# Nanobody mutations against a Kordia DUF4907 protein

The target was a DUF4907 domain-containing protein from Kordia, and the sequence used may represent only one of its domains.

Target sequence: MKILQKNTYKTLLLLLVLCTACVEQNYGITSEVIPLTKGFGYVIRIEEKVVIKQTFIPAVQGNVPFCTEQDAQRTADLVTKKMIESKGPSVTLEELKQLQIDFNCVHLL

Starting nanobody (VHH) sequence: QVQLVESGGGLVQAGGSLRLSCAASGFTFSPWIMAWYRQAPGKEREWVAAIFEVGNIKKYADSVKGRFTISRDNAKNTVYLQMNSLKPEDTAVYYCYVNNGHEYWGQGTQVTVSA

Co-folded model of the target and the binder:
Amino acid sequence: MKILQKNTYKTLLLLLVLCTACVEQNYGITSEVIPLTKGFGYVIRIEEKVVIKQTFIPAVQGNVPFCTEQDAQRTADLVTKKMIESKGPSVTLEELKQLQIDFNCVHLL
Amino acid sequence: QVQLVESGGGLVQAGGSLRLSCAASGFTFSPWIMAWYRQAPGKEREWVAAIFEVGNIKKYADSVKGRFTISRDNAKNTVYLQMNSLKPEDTAVYYCYVNNGHEYWGQGTQVTVSA
């Protein structure tokens, strides 16, 4: 039972990975929150190369960085999802409102 | 000072082709994502295509797949949009886009497709 269960489990995991890799379209897209002098930003990498470095909240006027790591990460996750779904990399104000991004954190910085 | 300058727009009959160019300056062209957007009168700006330098990966909106091709020439700091089998609904101002810490947009180039 132990050997048979282990082999079956490994075979199922391998097949699952192979199926997802067969239609792979995200090309190893990752994100990382980075600290800035006055708040937070993020980078998005494809195959270890930075393709977006976001240092200001997109879609708003001014040079306002993200107030918290959580806001930066939520926005990075949205952009990553949009890139995987072929929806383009830009961020709208409505998307930021839906993420509940804090636009008024200058005093916390 | 990032500058994006689109060109190649014009008037074309349905079924025809146009090639748009976006000349970029004021930043290191690689490795940033470059994209095309368009805005028809009275509509929201919509994404059309994107190209990543890594692996020459290209992504398209469903409405243009199979008809449009995005490409880039890093030596010329230029991104292109080849538009084939044009339809009247492709009529719009086409904008070049880059994000290198800020989102930047070009001035746009008009594409008009007559029936």
């Amino acid at each position: 039972m132990k050997i048979l269960q282990k082999n079956t489990y490994k075979t199922l995991l391998l097949l699952l990975v192979l199926c997802t890799a067969c239609v792979e379209q995200n090309y190893g897209i990752t994100s990382e929150v980075i600290p800035l002098t006055k708040g937070f930003g993020y980078v998005i990498r494809i195959e270890e190369k930075v393709v977006i470095k976001q240092t200001f909240i997109p879609a708003v006027q001014g040079n306002v960085p993200f107030c918290t790591e959580q806001d930066a990460q939520r926005t990075a996750d949205l952009v990553t999802k949009k890139m995987i779904e072929s929806k383009g990399p830009s961020v709208t104000l409505e998307e930021l409102k839906q993420l509940q991004i804090d636009f008024n954190c200058v005093h916390l910085l | 000072q990032v500058q994006l300058v689109e060109s190649g727009g014009g008037l074309v009959q349905a079924g025809g082709s146009l090639r748009l160019s976006c000349a970029a300056s004021g930043f290191t062209f690689s490795p940033w994502i470059m994209a095309w957007y368009r805005q028809a009168p009275g509509k929201e700006r919509e994404w059309v295509a994107a190209i990543f330098e890594v692996g020459n990966i290209k992504k398209y909106a469903d409405s243009v797949k199979g008809r449009f091709t995005i490409s880039r020439d890093n030596a010329k700091n230029t991104v292109y949009l080849q538009m084939n089998s044009l339809k009247p609904e492709d009529t719009a101002v086409y904008y070049c886009y880059v994000n290198n810490g800020h989102e930047y947009w070009g001035q746009g180039t008009q594409v008009t497709v007559s029936a």

The target's site comprised a run of strands and loops from I46 to N63, the helical residue M83, and a loop from S86 to V91. Numbering is sequential along each chain, with no antibody scheme applied. Every structure and outcome here was computed, and none was measured.

Each mutant was made from the best design so far, called the parent, and compared with it. Mutations always refer to the binder.

## N100T and E103L

In CDR3, N100 grazed target K53, while E103 lay against target P58 and S90 and hydrogen-bonded to the V91 backbone. The mutant was predicted to be severely damaging. It gave no reliable pose. Leucine cannot make that side-chain hydrogen bond, a possible cause, though neither mutation was tested alone.

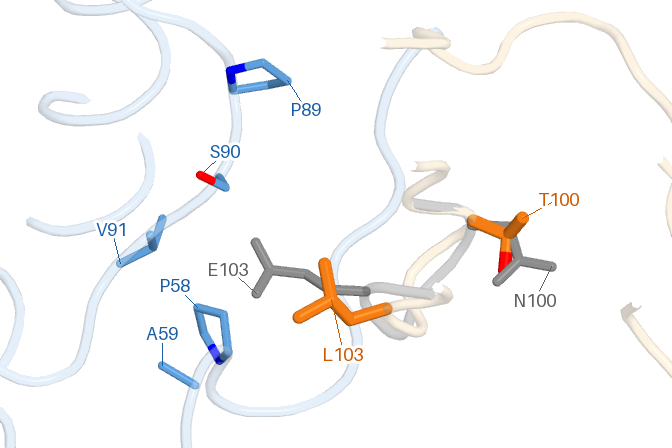
E103L and N100T laid onto the parent's pose near target P58, S90 and V91, with old side chains gray, new ones orange and target residues blue. Here and below, any dashes link polar atoms that lie close in one sampled model; only those that persist from model to model count as bonds in the text.

## W32F, I33A and E103Q

In CDR1, W32 covered target V51, I52 and K53, and I33 touched V51, I52, M83 and P89. E103 bonded to target V91. Together the mutations were predicted to destabilize the complex. Q103 kept the glutamate's contacts, but F32 hardly reached the target and A33 retained only a backbone bond to V51. Shrinking both neighbors at once probably cost too much packing.

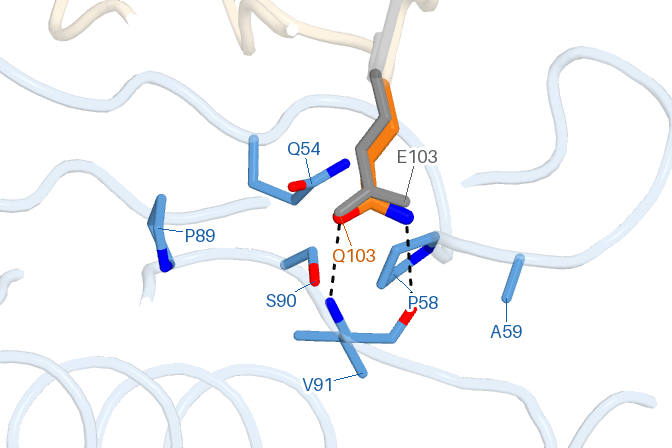
E103Q beside target P58, S90 and V91.

## N99I and G101A

In CDR3, N99 hydrogen-bonded to target Q54, and the G101 backbone bonded to K53 and Q54. The predicted effect was strongly damaging. A101 kept its bonds and added one to target T55, but I99 made only glancing contact, and binder E103 traded target S90 and V91 for A59. The branched isoleucine may have displaced the loop.

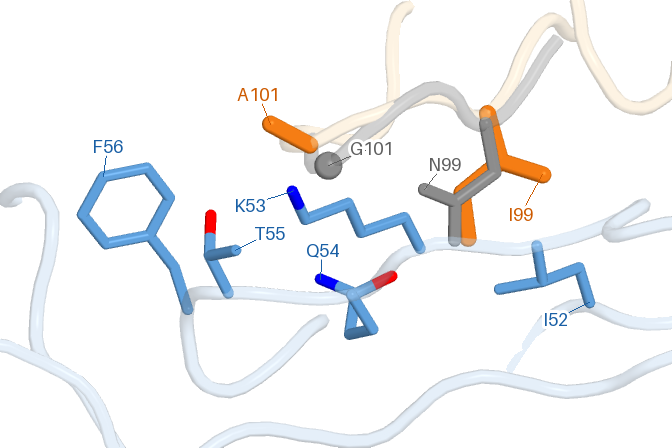
G101A and N99I along target I52 to F56.

## P31H, Y97G and H102L

P31 in CDR1 skimmed target V50 and V51. In CDR3, Y97 rested on target P89 and S90, and H102 touched F56 and hydrogen-bonded to N63. A large destabilization was predicted. No dependable pose emerged, plausibly because an aromatic ring and a polar contact were removed together.

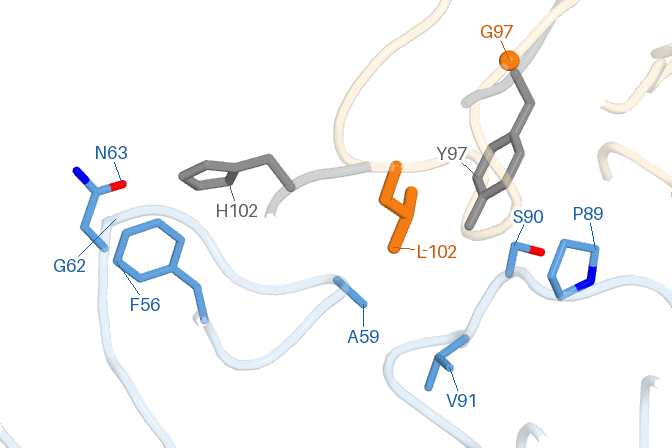
H102L and Y97G laid onto the parent's pose near target F56, N63, P89 and S90.

## A35L and I57L

A35 in CDR1 had no consistent target contact, and I57 in CDR2 brushed target Y27 and I46. This pair was predicted to be highly damaging. L35 reached target P89, but binder W32 and I33 lost I52, and I33 also lost P89. The extra bulk at 35 may have wedged CDR1 away.

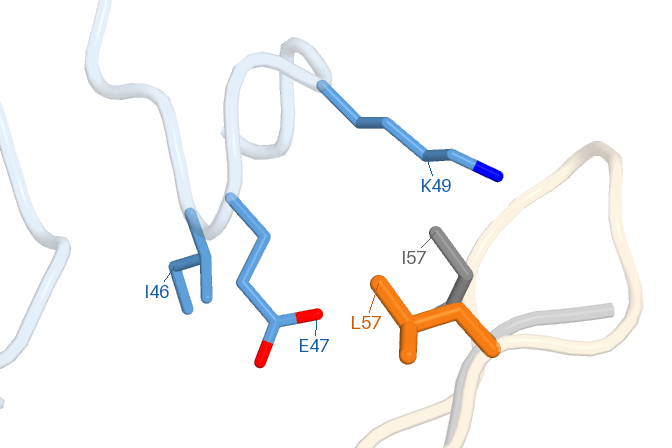
I57L near target I46, E47 and K49, with the old binder laid onto the new pose.

## F52L, I57F and G101A

In CDR2, F52 sat against target I46 and M83, and I57 just reached I46. G101 bonded to target K53 and Q54. The mutations were predicted to be tolerated, with no clear gain, so the parent stayed. L52 exchanged M83 for V51, F57 settled on I46, and A101 lost the K53 bond but touched F56. Gains and losses may have balanced.

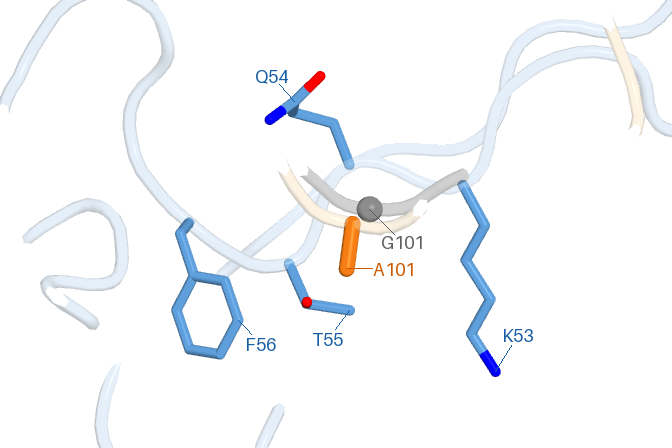
G101A beside target K53, Q54 and F56.

## P31T and H102Y

P31 lightly touched target V50 and V51, and H102 met F56 and N63. The prediction was a less stable complex. T31 made no lasting contact, and Y102 lay on F56 and N63 without the hydrogen bond. Binder Y97 and E103 lost packing on target P89 and S90, respectively, suggesting a disturbance across CDR3.

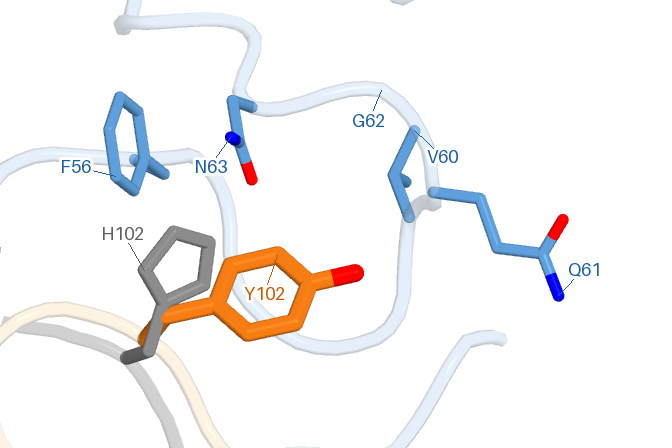
H102Y beside target F56 and N63.

## P31Y, K59R and H102F

P31 skimmed target V50 and V51, K59 in CDR2 skimmed M83 and S86, and H102 contacted F56 and N63. This mutant was predicted to destabilize the complex greatly. Y31 and R59 offered little contact, while F102 kept F56 but could not bond to N63. Losing the proline's rigidity may also have mattered.

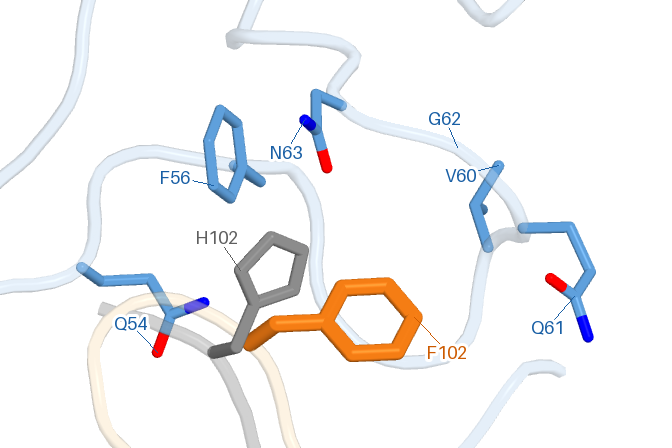
H102F near target F56 and N63.

## N100R and G101V

N100 grazed target K53, and G101 made backbone bonds to K53 and Q54. These changes were predicted to be damaging. R100 gained nothing and put a positive charge near the target lysine. V101 touched F56 but lost the K53 bond, perhaps because branching restricted its backbone.

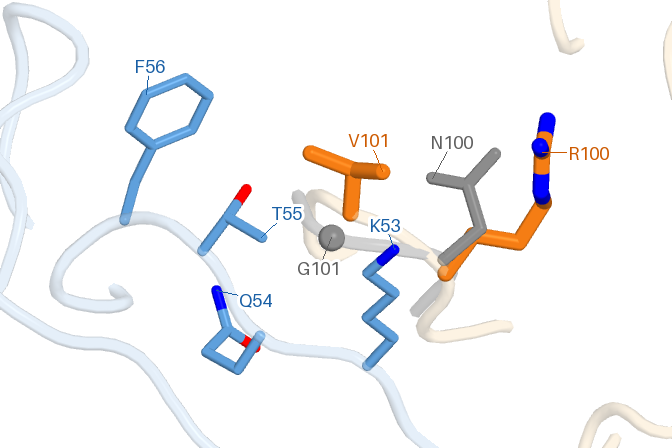
G101V and N100R along target K53 to F56.

## W32N, F52Y and E103Q

W32 covered target V51 to K53, F52 touched I46 and M83, and E103 contacted P58, S90 and V91. The combination was predicted to stabilize the complex and became the parent. Y52 added target V51, Q103 kept the V91 bond, and N32 made little contact. Binder V54, N99 and G101 lost contacts with target K49, Q54 and K53, respectively, so the contacts do not readily explain the gain.

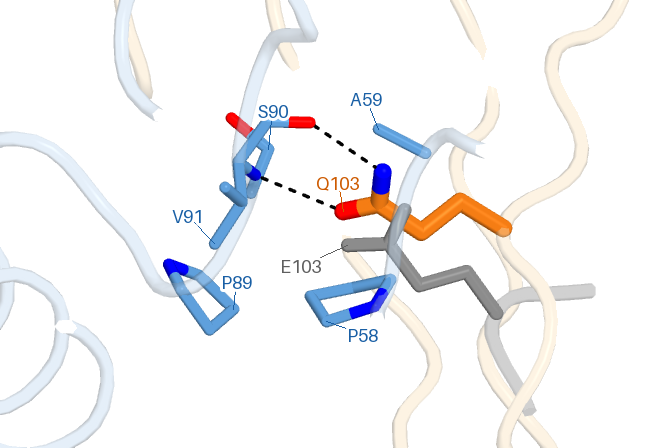
E103Q near target P58, S90 and V91.

## G101N and H102W

G101 bonded to target Q54, and H102 engaged F56 and N63. Predicted stability was essentially unchanged, and the parent was kept. N101 added hydrogen bonds to Q54 and T55 and touched F56, while W102 moved to target V60, Q61 and G62. The new contacts may only have replaced what the histidine supplied.

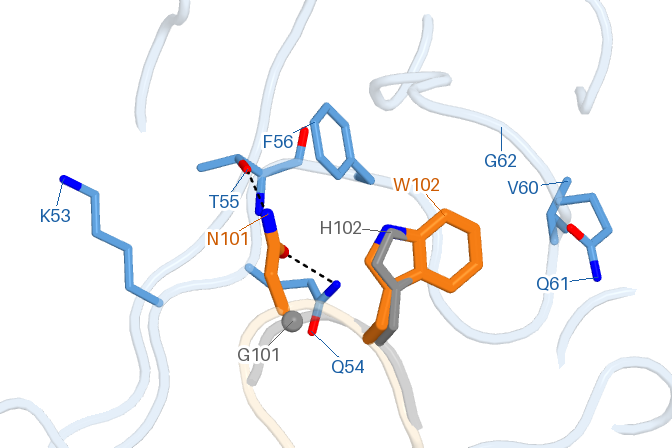
H102W and G101N beside target Q54 to F56 and V60 to G62.

## E53V and N99P

Neither E53 in CDR2 nor N99 held a steady target contact in this parent. Replacing them was predicted to be advantageous, and both mutations were carried forward. P99 lay against target I52, while V53 had no stable contact yet. Binder N32 gained V51 packing and a bond to the V50 backbone, and G101 regained K53, although I33 lost P89. Proline may have stiffened CDR3 in a suitable shape, and removing a charge may also have helped.

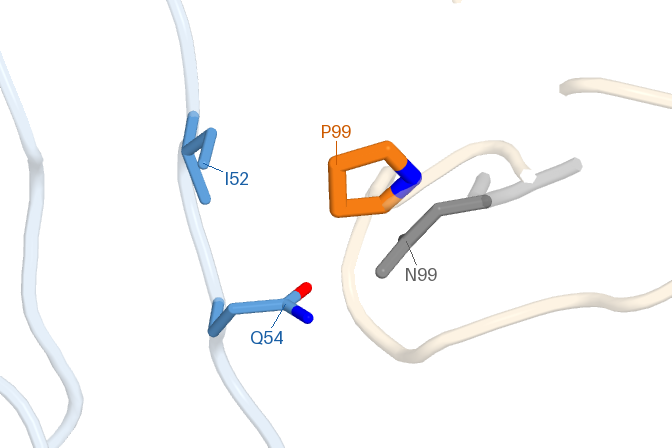
N99P beside target I52 and Q54.

## H102G and Q103E

H102 now touched target F56 and P58 and bonded to Q54, V60 and G62. Q103 touched P58 and bonded to V91. The mutant was predicted to be severely damaging. G102 kept only its backbone bond to Q54, E103 hardly engaged, and binder G101 lost backbone bonds to target T55 and F56. A second consecutive glycine probably loosened the loop.

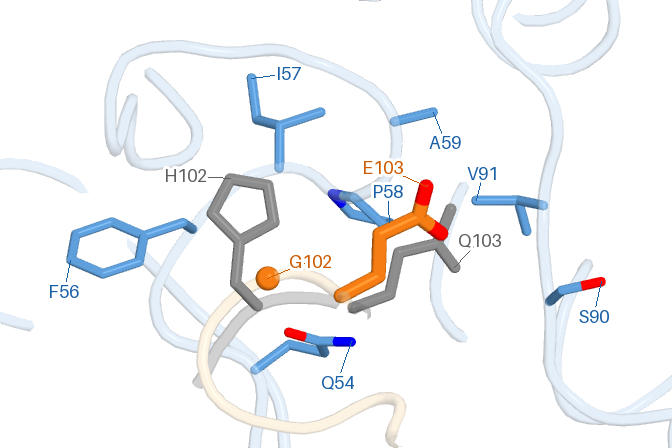
H102G and Q103E near target Q54, F56, P58 and V91.

## Y97D and H102L

Y97 rested on target P89 and S90, and H102 held the region from Q54 to G62. Marked destabilization was predicted. The pose shifted, with D97 bonding to S90 and L102 touching V60 and Q61, while binder N32 and P99 left target V50 to I52. A small charged group was probably a poor substitute for a ring against proline.

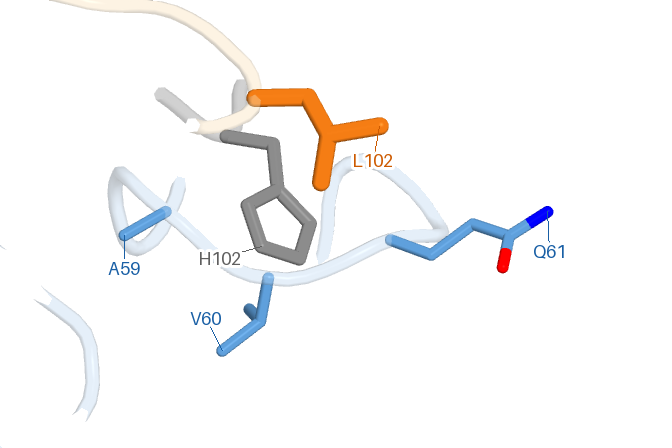
H102L near target A59, V60 and Q61, with the old binder laid onto the new pose.

## N32G and Y52F

N32 bonded to the target V50 backbone and touched V51, and Y52 covered I46, V51 and M83. The pair was predicted to destabilize the complex. F52 kept all three contacts, but G32 lost the hydrogen bond, and binder H102 lost its bond to target Q54. That points tentatively to the asparagine, though the tyrosine hydroxyl was removed too.

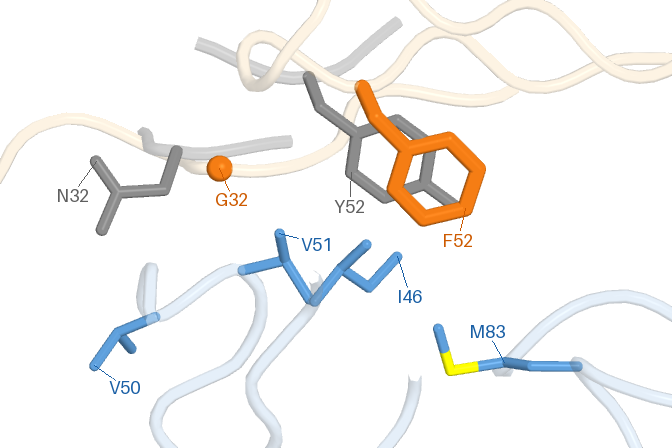
Y52F and N32G beside target I46, V50, V51 and M83.

## I33A and H102N

I33 by now packed only against target I52, and H102 contacted Q54, F56, P58, V60 and G62. This mutant was predicted to be advantageous and replaced the parent. A33 made only light contact, while N102 kept Q54 and F56 and hydrogen-bonded to target N63. A compact amide may fit this polar edge well. I33A had earlier been part of a damaging mutant, but binder P99 now also covered I52, perhaps making the isoleucine dispensable.

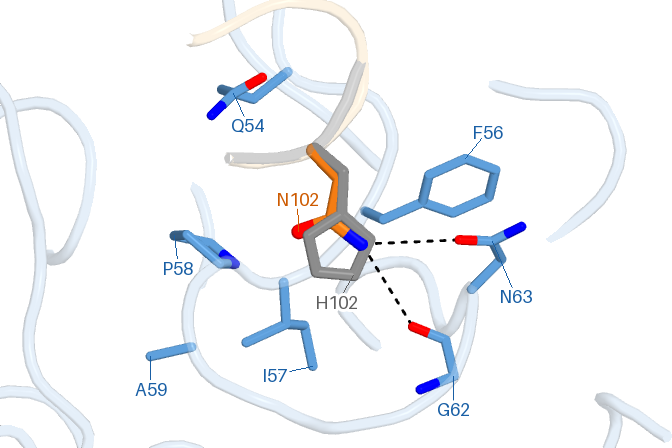
H102N beside target Q54, F56 and N63.

## I57R, G101T and Q103V

I57 touched target I46, G101 made backbone bonds along K53 to F56, and Q103 engaged P58 and V91. Heavy damage was predicted. R57 formed a salt bridge with target E47, but T101 lost all the glycine's bonds, V103 lost contact, and binder N102 lost Q54. The salt bridge apparently could not offset the loss of these CDR3 anchors.

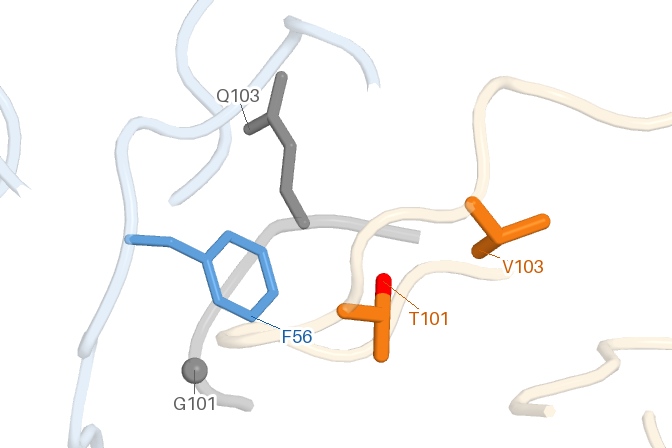
G101T and Q103V near target F56, with the old binder laid onto the new pose.

## The final design and what the target wants

The best design carried W32N, I33A, F52Y, E53V, N99P, H102N and E103Q. Its complex was predicted to be much more stable than the starting one, with a confidently modelled interface.

Final sequence: QVQLVESGGGLVQAGGSLRLSCAASGFTFSPNAMAWYRQAPGKEREWVAAIYVVGNIKKYADSVKGRFTISRDNAKNTVYLQMNSLKPEDTAVYYCYVPNGNQYWGQGTQVTVSA

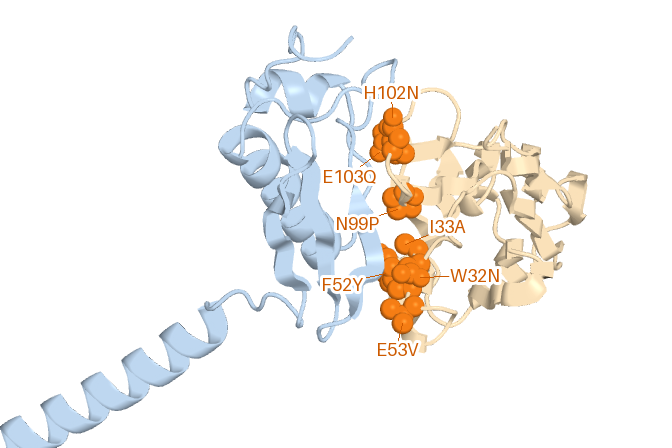
The final complex, with the target pale blue, the binder pale orange and the side chains that differ from the start as orange spheres.

The predictions favored a CDR3 that bonds through its backbone to target K53 to F56. They supported proline at binder 99 against target I52, glycine at 101, a compact polar residue at 102 reaching N63, and a side chain at 103, preferably glutamine, that bonds to the V91 backbone.

Hydrophobic packing carried much of the rest. Binder Y52, V53 and I57 covered the target patch of I46, K49, V51 and M83, with N32 bonding to V50 at its edge. Aromatic Y97 and the unmutated framework residues Y37, W47 and W105 held the target's S86 to S90 stretch.

The predictions disfavored mutants that replaced P31 or Y97, enlarged A35, put valine or threonine at 101, or put an aliphatic side chain at 103. Because mutations always came in groups, these preferences are inferences rather than isolated effects.